Engineer: What surface does this nanobody cover? The target is NusA, a probable transcription termination protein from Candidatus Thermoplasmatota, possibly just one domain of it.

Target sequence: MADIRFNEETLRYVSLFQRVTRSTVKDCLDTPEGIIFVVSQGEGGKAIGRGGKNVSRLKDTLNKDVHVIEYSPIPEQFLRNIFRSYKIKSVEIEKMEKGMHATVSVDAVQKGMAIGRDARNLRIAQELMSRHHKIDSVSIA

Starting nanobody: QVQLVESGGALVQPGGSLRLSCAASGFTLRLYLMRWYRQAPGKEREWVAGMLPLKDSTSYEDSVKGRFTISRDDARNTVYLQMNSLKPEDTAVYYCNVKMPRNYWGQGTQVTVSS

In silico complex, binder last:
């Protein structure tokens, strides 16, 4: 697993998140569309809170959208967690000539949403897979 | 639907340069892993270069490093292979490839390096 460092602003977000949710943060990405927290395996539900109340409280406090992704040590499962809002047909990880490539196949009508505006979701998925699983190449099919 | 059309292959002298193009249609090229392969007569198709989705990250087979450069033009939905310092062993049909999740191939473009 790669070492994850937090800059000062990100560290502030992580500290608040952990205090509010009682969950352990493994990674945090500050994006223009919101803050993404990767929490320890098994802590996704706790982090969100009943009826989403922890996330709602954090959104109000930080004045930014808050997104929670549950970590997995299994690369395929981590991709499923990243794209859990969509109907995933399959996740394939294969060895390339240099490195690994992951393909997430989703229901055809959801493909555009899964990729996201300006490929936002795909860029986030590539960054998280690179940081946590050394898989630098991700596409949605 | 998904289509890849290579062009730019030619006969060149050793030490020369060529730029190959691969025009893509039916998909947005920058969202996928794009690769160049080549196949010399009597040999198996071999990987030459790759470019990651969304990133400027590129990779190359060892024998072409420093001589070949893969790039893309998102506005034209086209990937390129700039080939410099060409050698006779670079003689091959060059193919563009995309994985979605199955592999799609262009028709190929012939590059011949000969005196």
């Amino acid at each position: 697993m790669a070492d994850i460092r937090f800059n000062e602003e990100t560290l502030r977000y992580v500290s608040l998140f952990q205090r509010v949710t009682r969950s352990t943060v493994k990674d945090c990405l500050d994006t223009p569309e919101g803050i993404i927290f990767v929490v320890s395996q098994g802590e996704g539900g706790k982090a969100i809170g009943r009826g989403g109340k922890n996330v709602s409280r954090l959104k109000d406090t930080l004045n930014k959208d808050v997104h929670v992704i549950e970590y997995s040590p299994i690369p395929e499962q981590f991709l499923r967690n990243i794209f859990r809002s969509y109907k995933i047909k399959s996740v394939e990880i294969e060895k390339m000539e240099k490195g690994m490539h992951a393909t997430v196949s989703v229901d055809a009508v959801q493909k555009g949403m899964a990729i996201g505006r300006d490929a936002r979701n795909l860029r986030i998925a590539q960054e998280l897979m690179s940081r946590h699983h050394k898989i630098d190449s991700v596409s949605i099919a | 639907q998904v289509q890849l059309v290579e062009s730019g292959g030619a006969l060149v002298q050793p030490g020369g340069s060529l730029r190959l193009s691969c025009a893509a249609s039916g998909f947005t090229l920058r969202l996928y892993l794009m690769r160049w392969y080549r196949q010399a007569p009597g040999k198996e198709r071999e990987w030459v270069a790759g470019m990651l989705p969304l990133k400027d990250s590129t990779s190359y087979e060892d024998s072409v490093k420093g001589r070949f450069t893969i790039s893309r033009d998102d506005a034209r939905n086209t990937v390129y292979l700039q080939m410099n310092s060409l050698k006779p062993e670079d003689t091959a049909v060059y193919y563009c490839n995309v994985k979605m999740p199955r592999n799609y191939w262009g028709q190929g473009t012939q590059v011949t390096v000969s005196s």

Analyst: It covers several strands, their neighboring loops and a helical patch in the target's C-terminal region. All structures and outcomes here are predictions from models, with no experimental testing behind them. Numbering runs sequentially along each chain, without an antibody scheme. Each variant is compared with the working design, the best one so far.

Engineer: What does K99Y do, in the binder's CDR3?

Analyst: Computed binding goes down. Lys99 forms a salt bridge with the target's Glu94, whereas tyrosine lies against the target's Met96 and His101. The binder's Pro101 also gains contact with the target's Ala141, but the added packing apparently cannot make up for the lost charge pair.

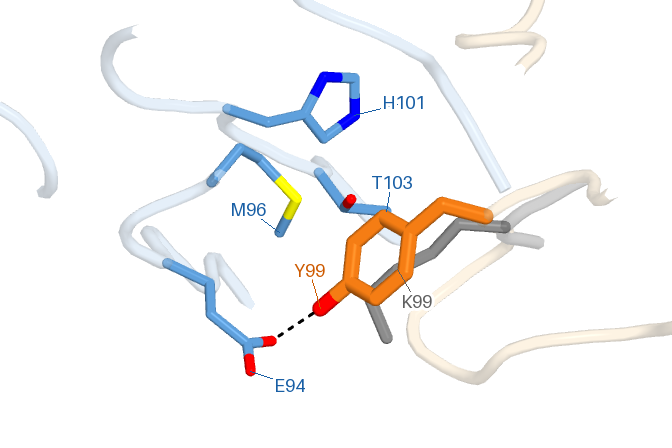
K99Y with the target's Glu94, Met96, His101 and Thr103, showing the old side chain in gray, the new one in orange and target residues in blue. Only one of the repeated predictions is pictured each time, with dashes for its possible hydrogen bonds; some don't hold up in repeat predictions, and the text doesn't count them.

Engineer: And P53Q/L54Y/M100L, across CDR2 and CDR3?

Analyst: That variant is strongly disfavored by the calculation and has no reliable placement. In the working design, Pro53 touches the target's Ser137 and hydrogen-bonds through its backbone to Gln126. The binder's Leu54 rests against the target's Ala119, Leu122 and Arg123, while Met100 only grazes Ala141. With the changes made together, none can be singled out.

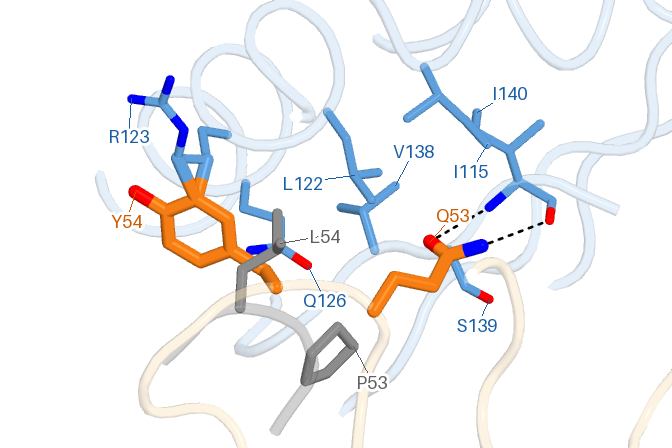
L54Y and P53Q, with target residues including Leu122, Arg123, Gln126 and Val138.

Engineer: What about L33S in CDR1?

Analyst: It is predicted to bind far worse, and the complex becomes uncertain. Leu33 sits against the target's Met96 and His101. Serine is short and polar, so it probably leaves that surface without a nonpolar partner.

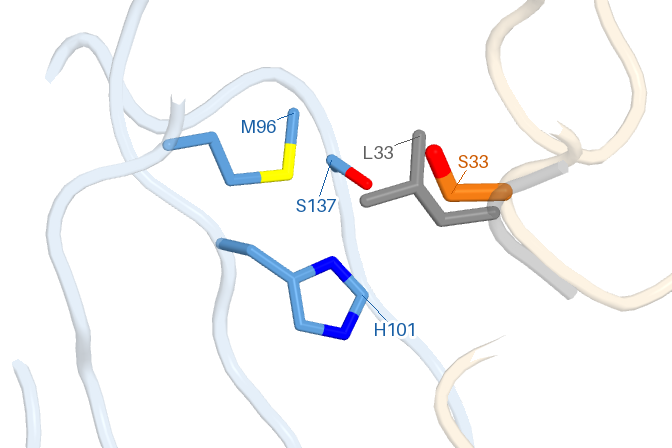
L33S with the target's Met96, His101 and Ser137.

Engineer: How does the neighboring Y32R fare?

Analyst: The modelled interaction gets much weaker. Tyr32 hydrogen-bonds to the target's Lys111 and the backbone of Ile140, and lies against Ser139. Arginine keeps the backbone bond but loses the rest, and brings a positive charge close to Lys111. Repulsion and lost ring packing may both contribute.

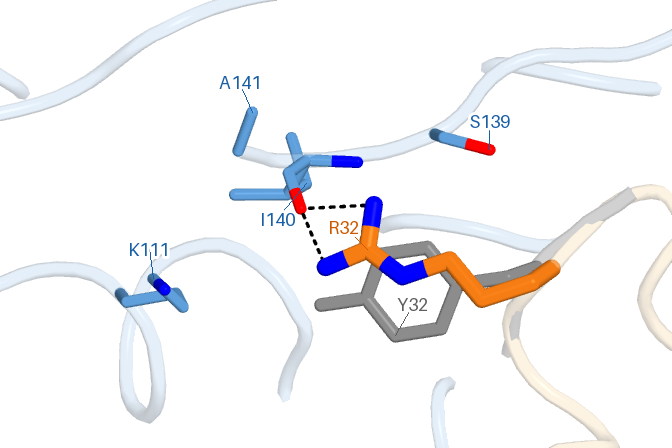
Y32R with the target's Lys111, Ser139, Ile140 and Ala141.

Engineer: What happens with S59H in CDR2?

Analyst: Computed binding stays about level. Serine and histidine both touch the target's Lys98, so there seems to be room for a ring but no benefit from it. The working design keeps Ser59.

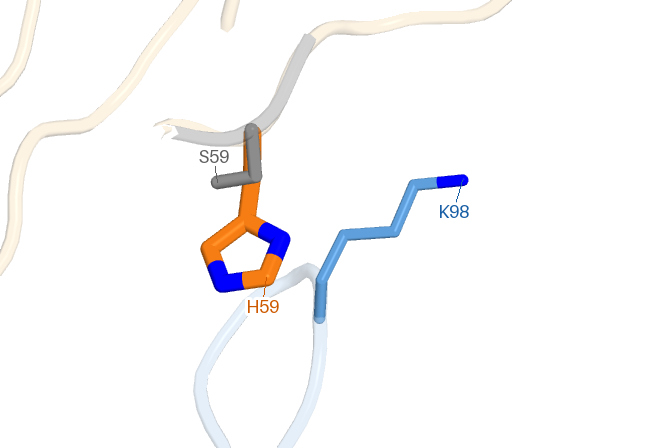
S59H with the target's Lys98.

Engineer: What about L31M/L54R/S59E?

Analyst: Computed binding drops sharply, and no dependable arrangement emerges. The changes alter Leu31's contact with the target's Ile115, Leu54's with the helical patch and Ser59's with Lys98. An arginine near the target's Arg123 could be repelled, but this combination cannot establish that.

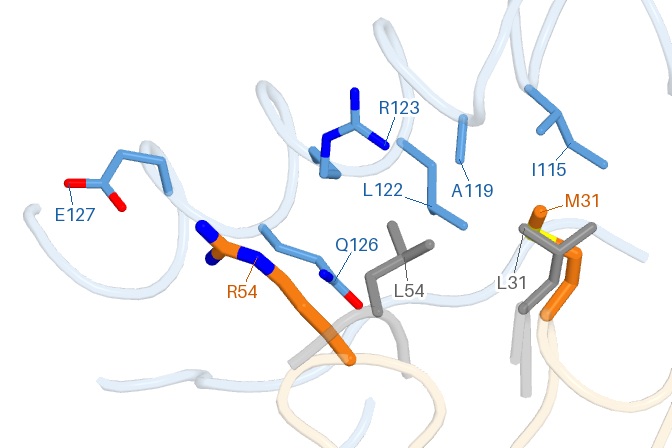
L31M and L54R, with target residues including Ile115, Ala119, Leu122 and Arg123.

Engineer: How does K55Y in CDR2 compare?

Analyst: The calculation disfavors it heavily, leaving the binder's position unclear. Lys55 runs alongside the target's Gln126 and hydrogen-bonds to the backbone of Asp136. A rigid ring probably cannot reproduce the reach of that flexible chain and its terminal amine.

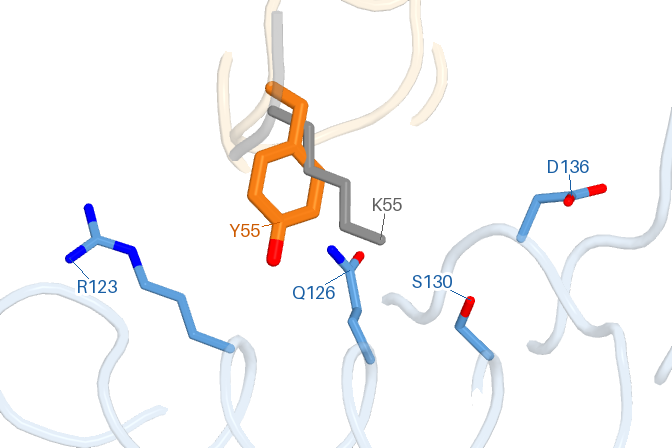
K55Y with the target's Arg123, Gln126, Ser130 and Asp136.

Engineer: Back in CDR1, what does L33M do?

Analyst: It is predicted to bind about as well, and Leu33 stays. Methionine meets the target's Met96 and His101 just as leucine does. Set beside the serine result, this suggests that the position needs nonpolar bulk of roughly this size, with some freedom in shape.

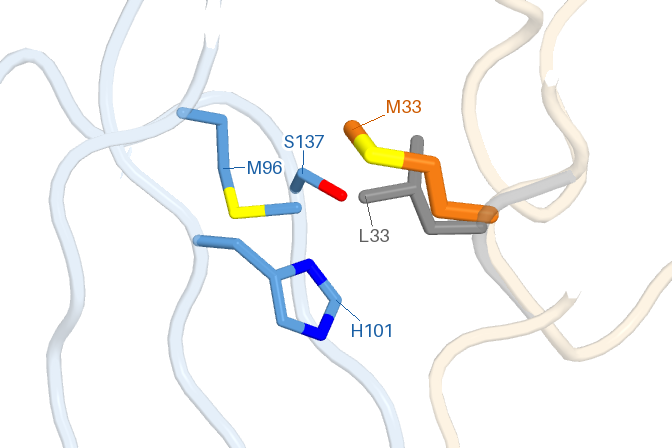
L33M with the target's Met96, His101 and Ser137.

Engineer: And L54N?

Analyst: The modelled interaction becomes far weaker, with no trustworthy binding geometry. Asparagine is close to leucine in size, but its amide is a poor match for the nonpolar surface of the target's Ala119, Leu122 and the stem of Arg123. Losing hydrophobic contact is the likely cost.

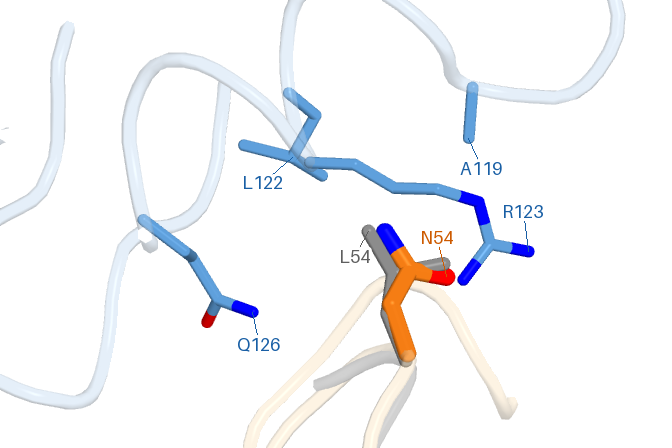
L54N laid onto the earlier design's pose, with the target's Ala119, Leu122, Arg123 and Gln126.

Engineer: What does Y32V give?

Analyst: A large fall in computed binding. Valine makes no lasting contact with the target, giving up tyrosine's links to Lys111, Ser139 and Ile140, although the binder's Pro101 picks up Ala141. Since arginine also fares badly here, the site seems to need tyrosine's combination of reach, a flat ring and uncharged hydrogen bonding.

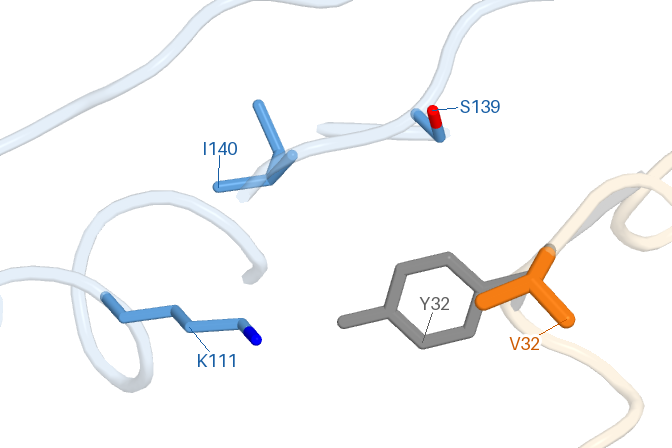
Y32V with the target's Lys111, Ser139 and Ile140.

Engineer: What about L54Y on its own?

Analyst: It is predicted to bind worse. Tyrosine retains the target's Ala119 and Arg123 but loses Leu122. Nearby, the binder's Leu52 gains contact with the target's Ser137 and Pro53 with Val138, while the binder's Arg30 no longer sits close to the like-charged Arg123. Those apparent gains do not compensate, which suggests that a compact aliphatic side chain fits this patch better than a ring.

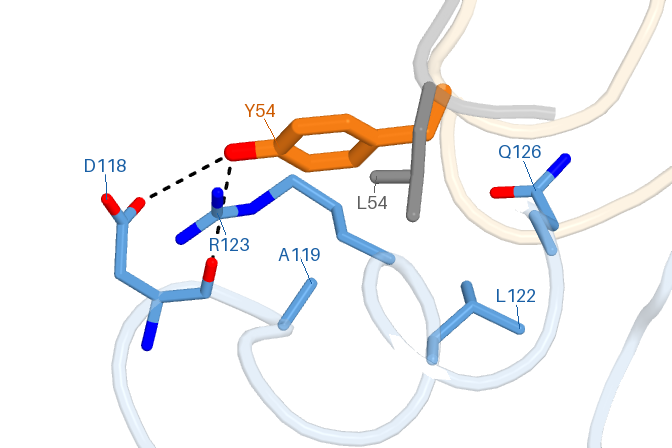
L54Y with the target's Asp118, Ala119, Leu122, Arg123 and Gln126.

Engineer: In the same loop, how does L52P fare?

Analyst: It is favored by the calculation and joins the working design. Leu52 touches the target's Asp136, whereas proline rests against Ser137, and the binder's Pro53 gains contact with the target's His101. Consecutive prolines restrict the backbone, which may hold CDR2 in a shape that suits these strands.

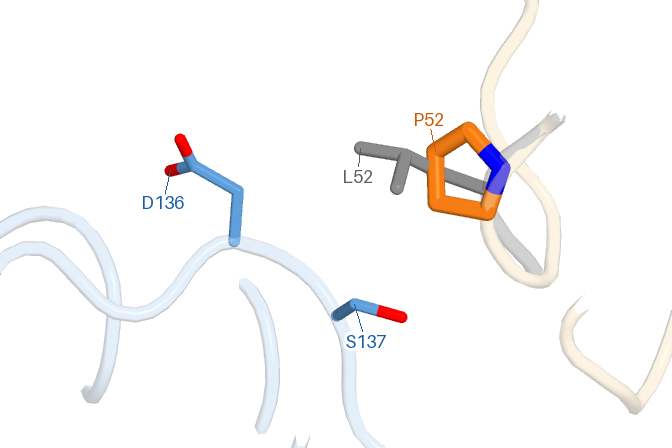
L52P with the target's Asp136 and Ser137.

Engineer: What does R35H in CDR1 do?

Analyst: Computed binding goes down steeply. Arg35 makes a salt bridge with the target's Glu97, while the shorter, mostly neutral histidine touches Met96 instead. The binder's framework residue Tyr37 also loses its hydrogen bond to Glu97, so the change seems to undo the polar network around that glutamate.

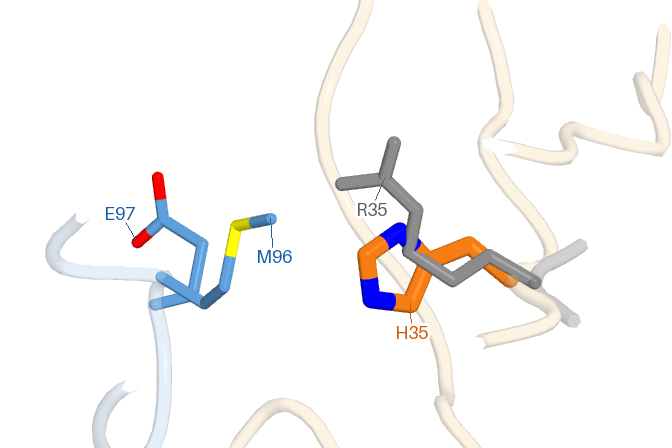
R35H with the target's Met96 and Glu97.

Engineer: And R30Y/Y32R/L33W, all in CDR1?

Analyst: This variant is predicted to bind much worse, and its placement is unresolved. It removes Arg30's charge near the target's Arg123, but also replaces Tyr32 beside Lys111 and Ser139, and Leu33 beside Met96 and His101. Y32R alone is very costly on an earlier working design and might be enough to explain this. The other changes cannot be judged separately.

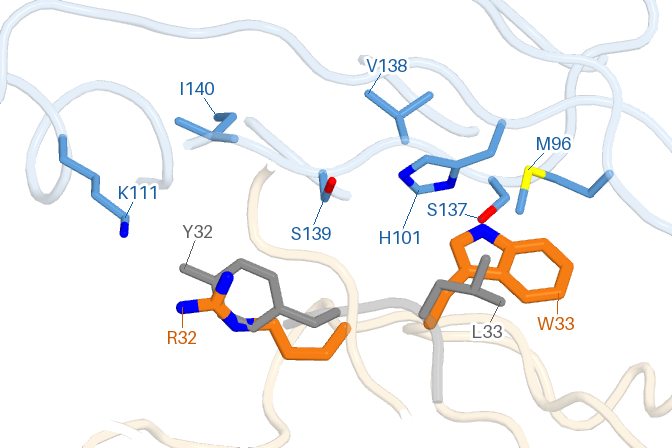
Y32R and L33W laid onto the earlier design's pose, with target residues including Met96, His101, Lys111 and Ser139.

Engineer: What about R35Y/S59G/K99R?

Analyst: The modelled interaction gets far weaker, and the binder shifts to the target's N-terminal region. Tyr35 meets the target's Glu8 and Leu11, bonding to the backbone of Glu8. Gly59 brushes Phe6 and Leu11, and Arg99 lies against the like-charged Arg12. The salt bridges to Glu97 and Glu94 and the Ser59 contact with Lys98 are gone. Because the whole pose differs, this says little about each change at the original site.

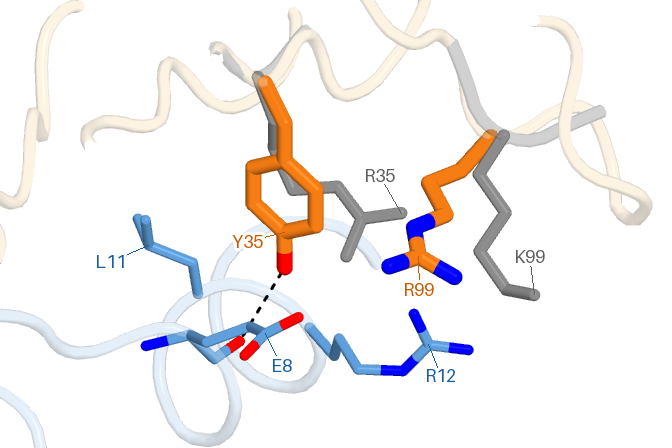
R35Y and K99R, with the old binder laid onto the new pose and the target's Glu8, Leu11 and Arg12.

Engineer: How does P101D in CDR3 fare?

Analyst: Computed binding goes up, and the change is carried forward alongside L52P. Pro101 rests against the target's Thr103, whereas aspartate only skims Ala141. The contacts do not explain the gain, though removing proline could let the loop settle differently.

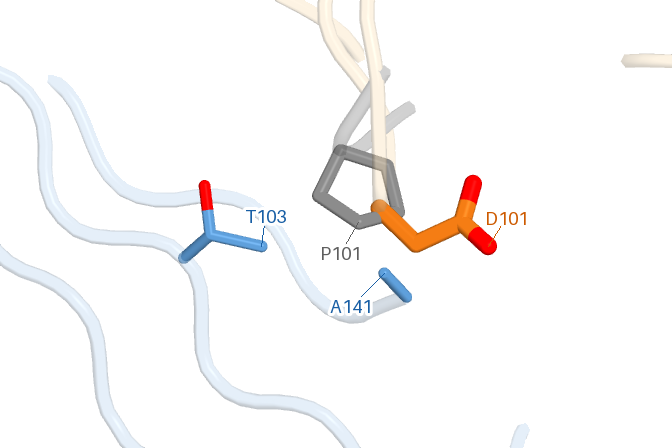
P101D with the target's Thr103 and Ala141.

Engineer: And M34T/T58A/M100L, with a change in each CDR?

Analyst: The variant is predicted to bind better, so all three changes enter the working design. Binder positions 34 and 58 have no persistent target contact before or after. Met100 lightly touches the target's Thr103, Lys111 and Ala141, and leucine keeps only the faint contacts with Thr103 and Ala141. The benefit may be indirect, and it cannot be assigned to any one change.

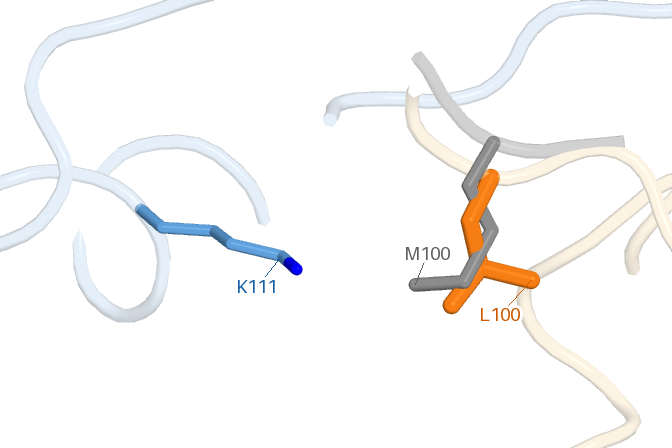
M100L with the target's Lys111.

Engineer: What does D101E do?

Analyst: Computed binding is essentially unchanged, so Asp101 remains. Both acidic side chains only graze the target's Ala141, and the extra length of glutamate finds no new partner.

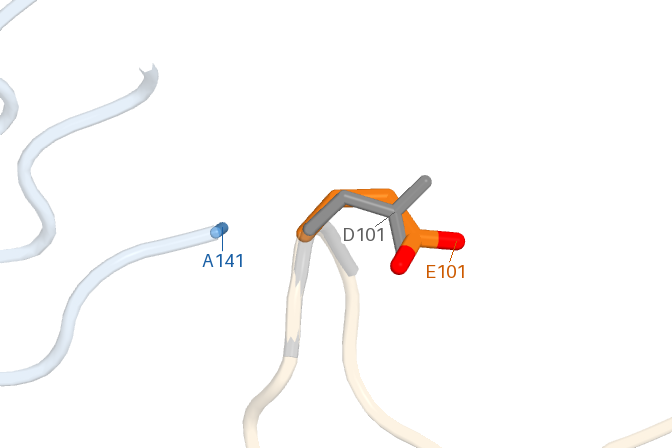
D101E with the target's Ala141.

Engineer: Which design comes out best overall?

Analyst: The one carrying M34T/L52P/T58A/M100L/P101D. It is predicted to bind far better than the start, and its modelled interface is a confident one.

Final nanobody: QVQLVESGGALVQPGGSLRLSCAASGFTLRLYLTRWYRQAPGKEREWVAGMPPLKDSASYEDSVKGRFTISRDDARNTVYLQMNSLKPEDTAVYYCNVKLDRNYWGQGTQVTVSS

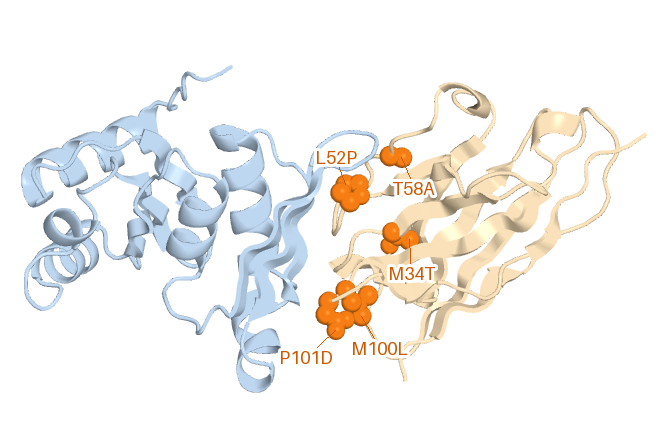
The final complex, with the target in pale blue, the binder in pale orange and the side chains that differ from the start as orange spheres.

Engineer: So what does this target want from a binder?

Analyst: The predictions favor nonpolar side chains on two patches: leucine or methionine at binder position 33 against the target's Met96 and His101, and leucine at 54 against Ala119, Leu122 and Arg123. They favor tyrosine at 32 for the target's Lys111, Ser139 and Ile140, and lysine at 55 for Gln126 and the Asp136 backbone.

The target's acidic residues appear to want positive partners. The binder's Lys99 pairs with both Glu92 and Glu94 in the final model. Arginine is preferred to histidine at 35, although its salt bridge to Glu97 is not evident in that model. The framework also takes part, with Tyr37 bonding to the target's Glu97, Trp47 lying against Glu97 and Lys98, and Asp62 pairing with Lys98. These framework positions are never varied, so their weight is unknown.

The predicted gains come from around this core: proline at 52, an acidic residue at 101, and Thr34, Ala58 and Leu100 as a group. Position 59 accepts serine or histidine. The calculations argue against small polar residues on the nonpolar patches, tyrosine at 54, 55 or 99, and either valine or a positive charge at 32 beside the target's Lys111.